Scientist: The target is the phage gp6-like head-tail connector protein: MSVTVERFKKAMNLDDVEEEDELIEGYLAAAEHSIKTAVGEDKLGNFYARKIVASLLDVAVIAVAGSYYTYRLSLSDAQAYPINLTSNAIIGQLRGLYDVFMEGEDE

The starting antibody Fv, with chains H: and L: each numbered sequentially, is: VH: QVELVQSGAEVKKPGESLKISCKGSGYTFTKFLIGWVRQAPGKGLEWMGEIFPRLSDQEYSPSFQGQVTISADKSISTAYLQWSSLKASDTAMYYCARITGRSRRASYWGQGTLVTVSS VL: DIALTQPASVSGSPGQSITISCTGTSSNGRKLNYVSWYQQHPGKAPKLMIYEDSKRPSGVSNRFSGSKSGNTASLTISGLQAEDEADYYCSSTYLGSTDIVFGGGTKLTVL

Modelled complex:
Amino acid sequence: MSVTVERFKKAMNLDDVEEEDELIEGYLAAAEHSIKTAVGEDKLGNFYARKIVASLLDVAVIAVAGSYYTYRLSLSDAQAYPINLTSNAIIGQLRGLYDVFMEGEDE
Amino acid sequence: QVELVQSGAEVKKPGESLKISCKGSGYTFTKFLIGWVRQAPGKGLEWMGEIFPRLSDQEYSPSFQGQVTISADKSISTAYLQWSSLKASDTAMYYCARITGRSRRASYWGQGTLVTVSS
Amino acid sequence: DIALTQPASVSGSPGQSITISCTGTSSNGRKLNYVSWYQQHPGKAPKLMIYEDSKRPSGVSNRFSGSKSGNTASLTISGLQAEDEADYYCSSTYLGSTDIVFGGGTKLTVL
Repeated sequence: MSVTVERFKKAMNLDDVEEEDELIEGYLAAAEHSIKTAVGEDKLGNFYARKIVASLLDVAVIAVAGSYYTYRLSLSDAQAYPINLTSNAIIGQLRGLYDVFMEGEDE
Repeated sequence: QVELVQSGAEVKKPGESLKISCKGSGYTFTKFLIGWVRQAPGKGLEWMGEIFPRLSDQEYSPSFQGQVTISADKSISTAYLQWSSLKASDTAMYYCARITGRSRRASYWGQGTLVTVSS
Repeated sequence: DIALTQPASVSGSPGQSITISCTGTSSNGRKLNYVSWYQQHPGKAPKLMIYEDSKRPSGVSNRFSGSKSGNTASLTISGLQAEDEADYYCSSTYLGSTDIVFGGGTKLTVL
């Protein structure tokens, strides 16, 4: 995983936030899992390891984890809902790439 | 019928540039990857890298990163392998192959392009 | 740093069976993904014989079979024929890698 807690903190302007590293790691892992579930399985490791895919995945992971972090205190509120238009667009792009890369099989 | 047709044999001197081609037909060129494989005289097969033509997205084997350029022109269903400055050690047969993304197999191969680099 | 090791040569008589091994070695202990096998006659492009460890492409004789156990794959050719005399290469990737690796190749001689 190329999205570290440090990189996340920099992206979210949280450089002076300490003692939340374990929480942020959890959000990053949950975000990555959620995105890969929406995009597709990669048993061979040849899709998500591609540079262009990894770059898009990193942006999506930061966006989703950032949403988790921003709304962490609102998760018990029925009105709370993460608005994550950037990650949805990138997930759509990743699904498009997944279909093209992984559907080019001989018949 | 899927077919990969490569450009003809080349005889070059060290320091010269070269661009060889691989034209695909009988399938949707932008749906598959094209890989390049080197075979030095009397030696085995070596993976060089690949391109996904739809996006011009390349992945190089570490041994060849910075040594060659892989590119494609999807408007003419053609992939390329290019050297900016050939060395005598680049003398080899070069194959292109159509690679599947899921199983990473090469079901279709070009006929090969022999590149000879000598003074 | 990852290599696929094959014997340099094997031989057999017409009608016999032979097996060519392909063993993944790595200093980091990584496991092999799917293994493919290629046949190459002199002066010709390689031809895919086995993919996904044990599957045969359409048009490949059922005399060719593949298997994998741990990090060792095997190509078995039964009922050897003269036209089976060729070089054979395994290929694979390691989990989490896009890089394809070929074995060093095995020259099969039919005596």

Colleague: None of these binders has been made or assayed, so all structures and binding effects are predictions.

Scientist: The first round is L:G96S, in CDR-L3. What does it do?

Colleague: L:Gly96 only grazes target Leu44, Gly45 and Ala49. The mutation is predicted to be neutral, so the starting design remains the current lead. Serine makes a backbone-to-backbone hydrogen bond with target Leu44, perhaps offset by packing lost elsewhere at target Phe101 and Asn46.

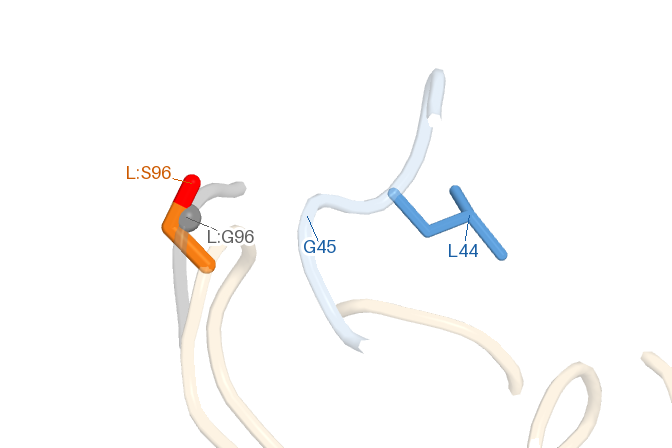
L:G96S beside target Leu44 and Gly45, with the old side chain gray, the new one orange and target residues blue. These views use one predicted model apiece and draw its polar contacts as dashes; the text goes by what most predictions agree on, which may be fewer bonds.

Scientist: What about H:R105K, in CDR-H3?

Colleague: H:Arg105 forms salt bridges with target Glu105 and Asp106. Predicted binding is about the same, and arginine stays. Lysine merely rests against Asp106, but a new hydrogen bond from H:Ser103 to target Glu105 may compensate.

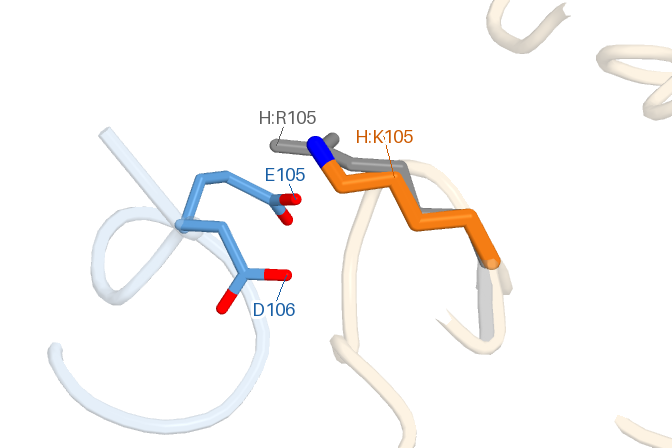
H:R105K near target Glu105 and Asp106, with the old binder overlaid on the new pose.

Scientist: And H:F32P/H:R54L together?

Colleague: H:Phe32 in CDR-H1 lies against target Glu105, while H:Arg54 in CDR-H2 brushes target Val100. The pair is predicted to be neutral and is set aside. Proline has no lasting contact, whereas leucine packs against Val100. Added packing by H:Lys31 and H:Leu55 may balance the loss of a salt bridge and a hydrogen bond to target Asp106.

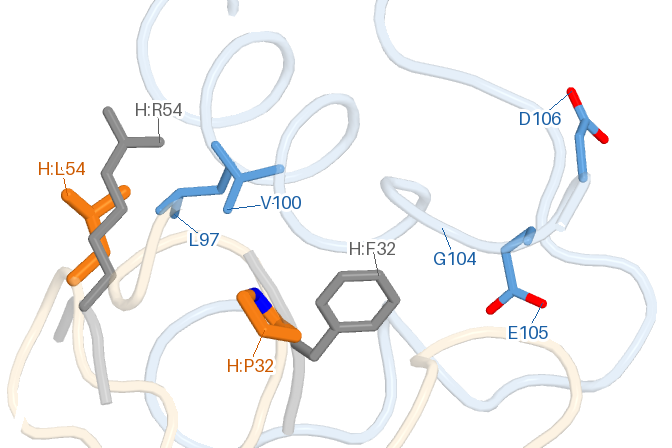
H:F32P/H:R54L with target Leu97, Val100, Gly104, Glu105 and Asp106.

Scientist: How does H:F52Y/H:G101A fare?

Colleague: H:Phe52 in CDR-H2 covers target Val100 and Phe101, and H:Gly101 in CDR-H3 skims target Asn46, Phe101 and Met102. By the model, this variant is about as likely to bind, so neither mutation is kept. Tyrosine preserves the aromatic packing. Alanine leans on target Phe101 and hydrogen-bonds to Asn46 through its backbone, with no evident net benefit.

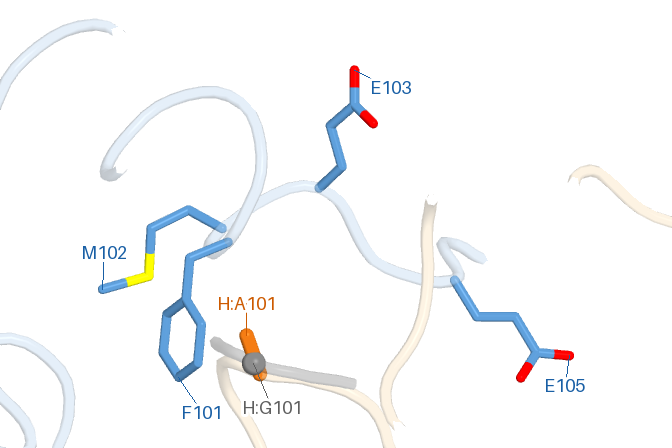
H:G101A with target Phe101, Met102, Glu103 and Glu105.

Scientist: What happens with H:S107I/L:N28D?

Colleague: H:Ser107 in CDR-H3 hydrogen-bonds to target Asp106, while L:Asn28 in CDR-L1 has no stable target contact. Predicted binding hardly shifts, and the current lead stands. Isoleucine replaces the hydrogen bond with packing, and the new aspartate stays unengaged, suggesting that this bond is replaceable.

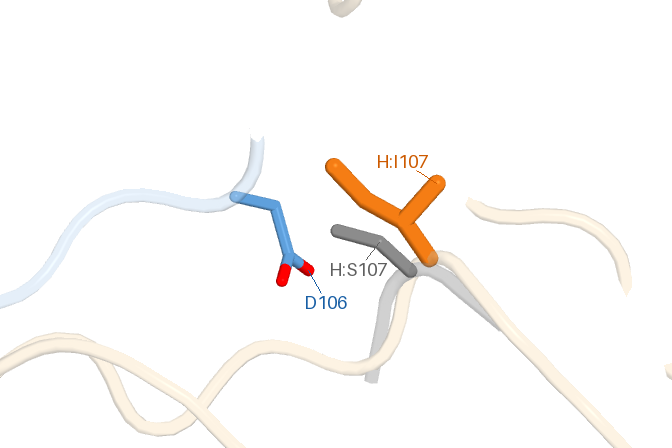
H:S107I beside target Asp106, with the old binder superposed on the new pose.

Scientist: What does L:L95E do in CDR-L3?

Colleague: L:Leu95 makes only glancing contact with target Leu44. The mutation is predicted to improve binding and joins the current lead. Glutamate packs against Leu44, plausibly using its methylene groups while its carboxylate stays in water.

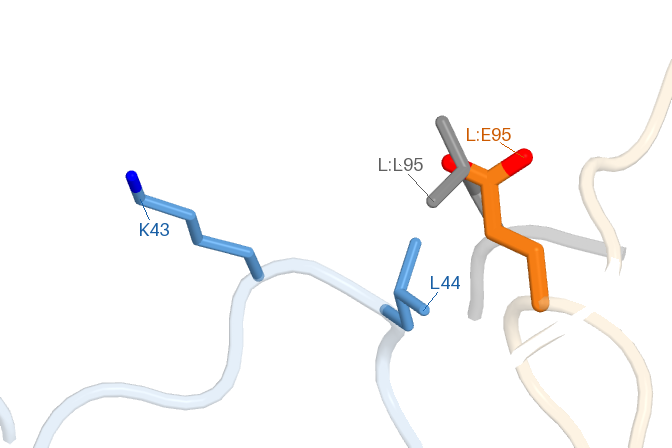
L:L95E beside target Lys43 and Leu44.

Scientist: On that background, what about H:Q58A?

Colleague: H:Gln58 in CDR-H2 just reaches target Lys51. Shortening it is predicted to be neutral, so glutamine stays. Alanine has no persistent contact, though H:Phe32 and H:Arg102 gain some. The glutamine side chain probably contributes little here.

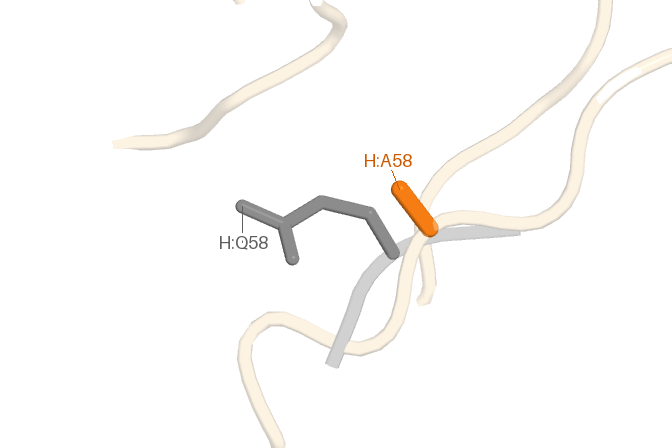
H:Q58A, with no target residue near enough to draw.

Scientist: How about H:R105A/L:S97G?

Colleague: H:Arg105 now salt-bridges target Asp106, and the backbone of L:Ser97 in CDR-L3 hydrogen-bonds to target Asn46. Together the mutations are predicted to impair binding, and both are dropped. Alanine loses touch with the target, while glycine only skims its Leu44 to Asn46 stretch. Since lysine is tolerated at H:105, losing the positive charge is a plausible cause, though glycine could also loosen its own loop.

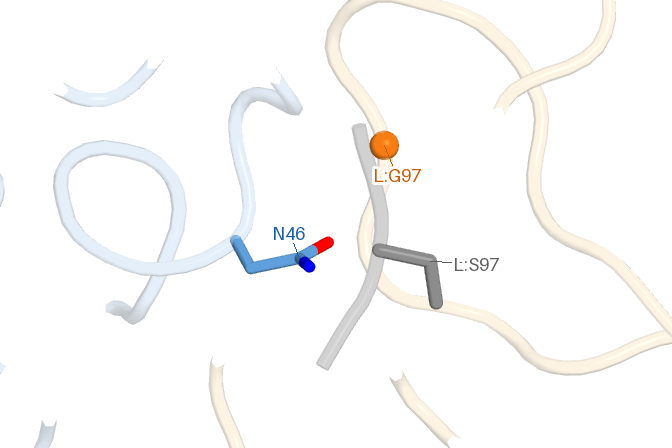
L:S97G beside target Asn46.

Scientist: And H:Y108I, at the end of CDR-H3?

Colleague: H:Tyr108 lightly touches target Asp106 and Glu107. The predicted effect is neutral, leaving the current lead in place. Isoleucine makes no sustained contact, so the ring seems dispensable at this edge.

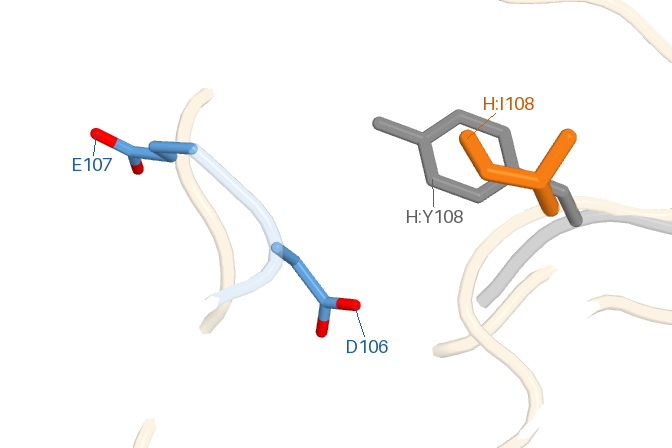
H:Y108I near target Asp106 and Glu107.

Scientist: What comes of H:D57Y/L:T93G?

Colleague: H:Asp57 in CDR-H2 salt-bridges target Arg50 and rests on Ile52; L:Thr93 in CDR-L3 grazes target Asn46. Binding is predicted to stay level, and the pair is not adopted. Tyrosine hydrogen-bonds to the target's Lys51 backbone and covers its Ile52 and Phe101, while glycine disengages. H:Glu59 picks up a salt bridge to Arg50, which may help make up for the missing aspartate.

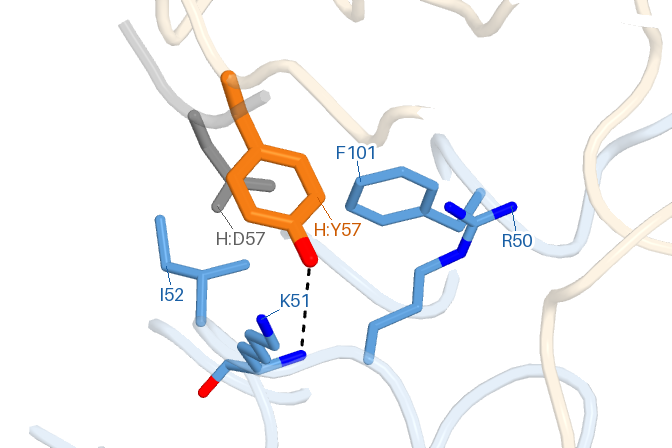
H:D57Y with target Arg50, Lys51, Ile52 and Phe101.

Scientist: What about L:S97L alone?

Colleague: This replaces the serine whose backbone bonds to target Asn46. By the model, the variant is no more or less likely to bind, so serine remains. Leucine only brushes target Gly45 and Asn46, while L:Thr98 gains packing on target Ala49. That bond looks expendable, which points tentatively to the arginine as the cause of the H:R105A/L:S97G result.

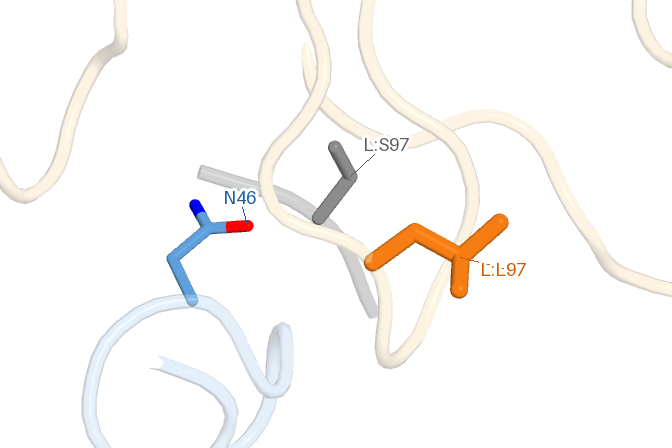
L:S97L beside target Asn46.

Scientist: How does the round with H:G101S/L:N33G go?

Colleague: H:Gly101 sits loosely along target Val100 to Gly104. L:Asn33 in CDR-L1 packs against target Leu44 and hydrogen-bonds to Asn46. The pair is predicted to boost binding, and both mutations enter the current lead. Serine rests on target Phe101, hydrogen-bonds to that residue's backbone, and uses its own backbone to bond with target Glu105. Glycine scarcely reaches Leu44, while H:Glu59 gains a salt bridge to target Lys51. The serine hydroxyl may anchor CDR-H3 as alanine cannot, but this round does not separate the two mutations.

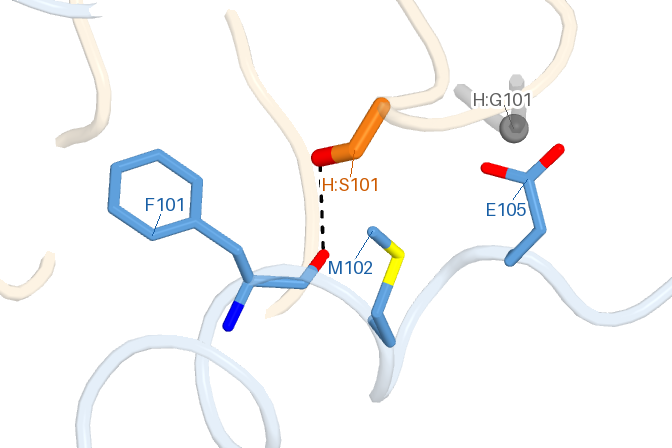
H:G101S with target Phe101, Met102 and Glu105, the old binder overlaid on the new pose.

Scientist: What does L:Y94A do?

Colleague: L:Tyr94 in CDR-L3 hydrogen-bonds to target Asn46 through its backbone. Alanine is predicted to be beneficial and is carried forward. The backbone bond survives, L:Thr93 now packs against Asn46, and H:Thr100 gains a hydrogen bond to target Glu105. Removing the bulky ring may let the neighboring loops settle closer to the target.

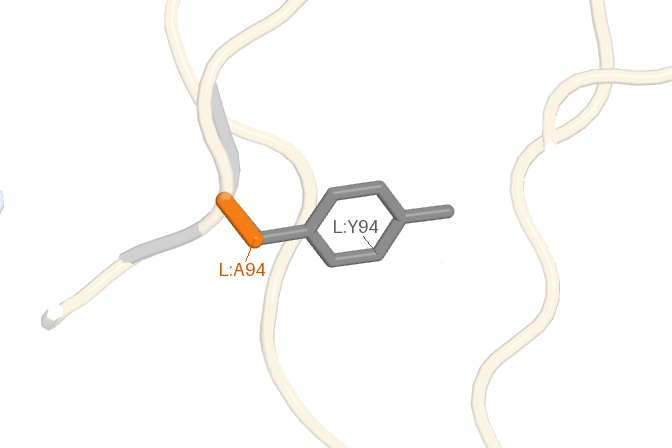
L:Y94A, with no target residue close enough to show.

Scientist: And L:T98S, in the same loop?

Colleague: L:Thr98 nestles against target Ala49 and Arg50. The mutation is predicted to diminish binding, so threonine stays. Serine only grazes those residues and Asn46, and heavy-chain contacts rearrange, with H:Lys31 losing its salt bridge to target Glu107. Threonine's methyl group probably supplies useful packing.

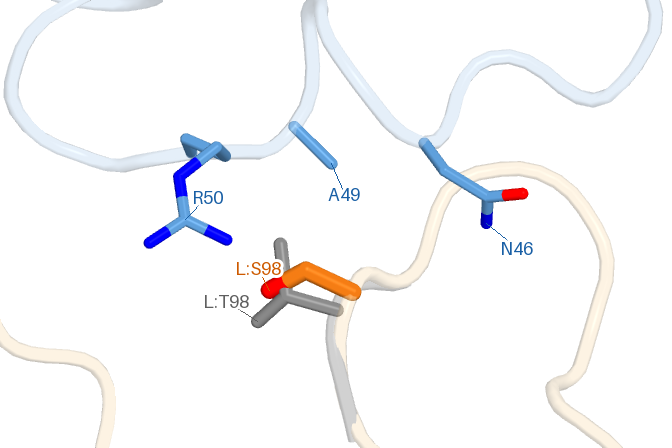
L:T98S with target Asn46, Ala49 and Arg50.

Scientist: What happens with L:G33S?

Colleague: L:Gly33 has only marginal contact with target Leu44. The serine variant is less likely to bind, by the model, and is discarded. Serine engages Leu44 no better, while heavy-chain packing shifts and H:Thr100 loses its bond to target Glu105. The local contacts do not explain the result; perhaps glycine permits a backbone shape that suits this loop.

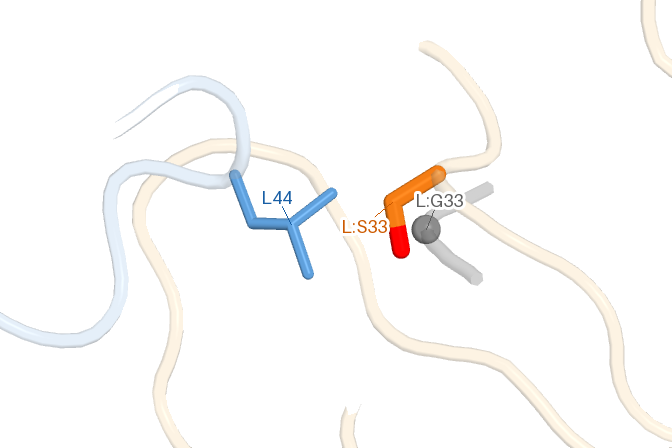
L:G33S near target Leu44.

Scientist: How about H:F32A/H:S103T?

Colleague: H:Phe32 now lies against target Gly104 and Glu107, and the backbone of H:Ser103 in CDR-H3 bonds to target Glu105. This combination is predicted to be deleterious and is left out. Neither new residue holds a contact, and H:Lys31 and H:Thr100 lose interactions with the target's acidic tail. A looser hold on that tail is the likely reason. Either mutation could be responsible, especially as proline at H:32 is tolerated in an earlier pair.

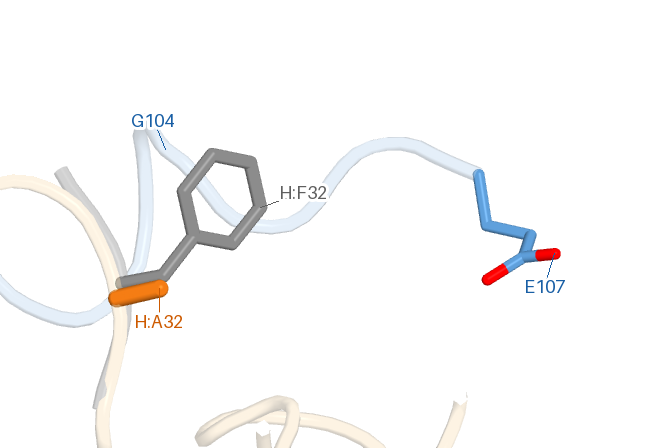
H:F32A near target Gly104 and Glu107.

Scientist: What is the effect of H:D57S?

Colleague: H:Asp57 still pairs with target Arg50 and touches Ile52. Serine is predicted to impair binding, so aspartate is retained. It keeps the Ile52 contact and hydrogen-bonds to Arg50, but the salt bridge is gone and other heavy-chain contacts shift. Serine may offer too little surface to make up for the lost charge, as the larger tyrosine perhaps does.

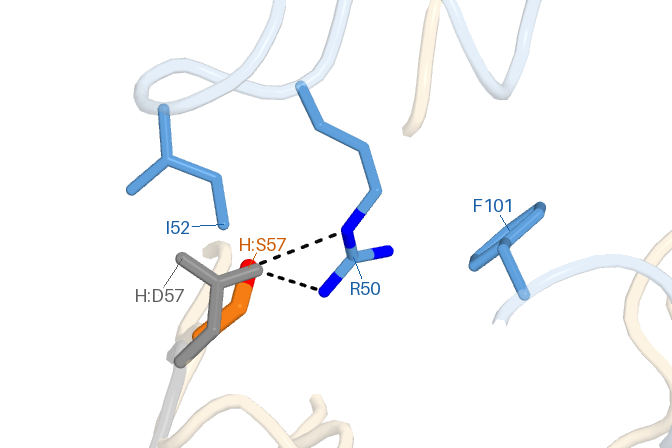
H:D57S with target Arg50, Ile52 and Phe101.

Scientist: And L:A94V/L:E95M?

Colleague: L:Ala94 has its backbone bond to target Asn46, and L:Glu95 rests on target Leu44. The pair is predicted to be neutral, so the current lead is unchanged. Valine loses the bond and just brushes Leu44, while methionine keeps the packing there. That suggests a long, flexible side chain matters more than charge at L:95.

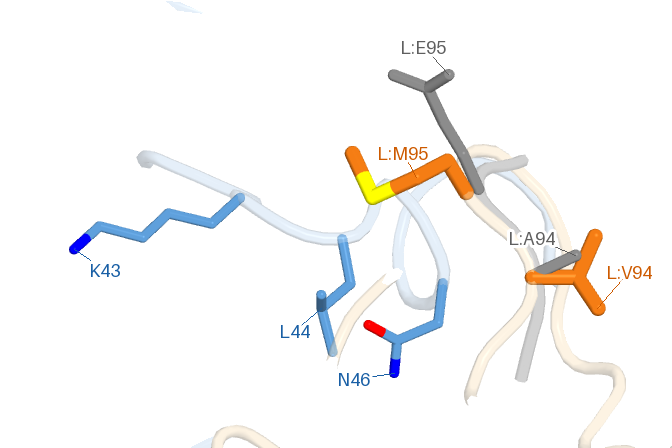
L:A94V/L:E95M with target Lys43, Leu44 and Asn46.

Scientist: Which design ranks highest overall?

Colleague: The one carrying H:G101S/L:N33G/L:Y94A/L:L95E. By the model, it is far more likely to bind than the starting design, and its interface is predicted with confidence. Its sequence is: VH: QVELVQSGAEVKKPGESLKISCKGSGYTFTKFLIGWVRQAPGKGLEWMGEIFPRLSDQEYSPSFQGQVTISADKSISTAYLQWSSLKASDTAMYYCARITSRSRRASYWGQGTLVTVSS VL: DIALTQPASVSGSPGQSITISCTGTSSNGRKLGYVSWYQQHPGKAPKLMIYEDSKRPSGVSNRFSGSKSGNTASLTISGLQAEDEADYYCSSTAEGSTDIVFGGGTKLTVL

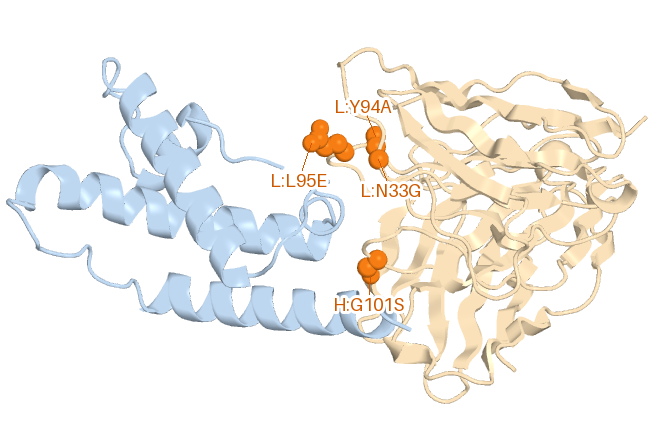
The whole final complex, with the target pale blue, the binder pale orange and side chains that differ from the start as orange spheres.

Scientist: So what does this target want from a binder?

Colleague: Along the target's acidic tail, the predictions favor positive side chains and hydrogen-bond partners. H:Lys31, H:Arg54 and H:Arg105 pair with target Glu107, Glu103 and Glu105, respectively, while H:Thr100 through H:Ser103, including the small polar H:Ser101, bond to Glu105. Next to the tail, target Val100 and Phe101 take hydrophobic packing from an aromatic ring at H:52, helped by H:Leu55.

Around target Arg50 and Lys51, they favor the acidic H:Glu50, H:Asp57 and H:Glu59, with threonine at L:98 for packing. At the target's Leu44 to Asn46 loop, they favor backbone hydrogen bonds from CDR-L3, a small residue at L:94, a flexible one at L:95 and glycine at L:33.

The predictions argue against tyrosine at L:94 and against serine at H:57, L:33 or L:98. Less certainly, because the evidence comes from paired mutations, they also disfavor removing the charge at H:105 or stripping the contacts that H:Phe32 and H:Ser103 make with the tail.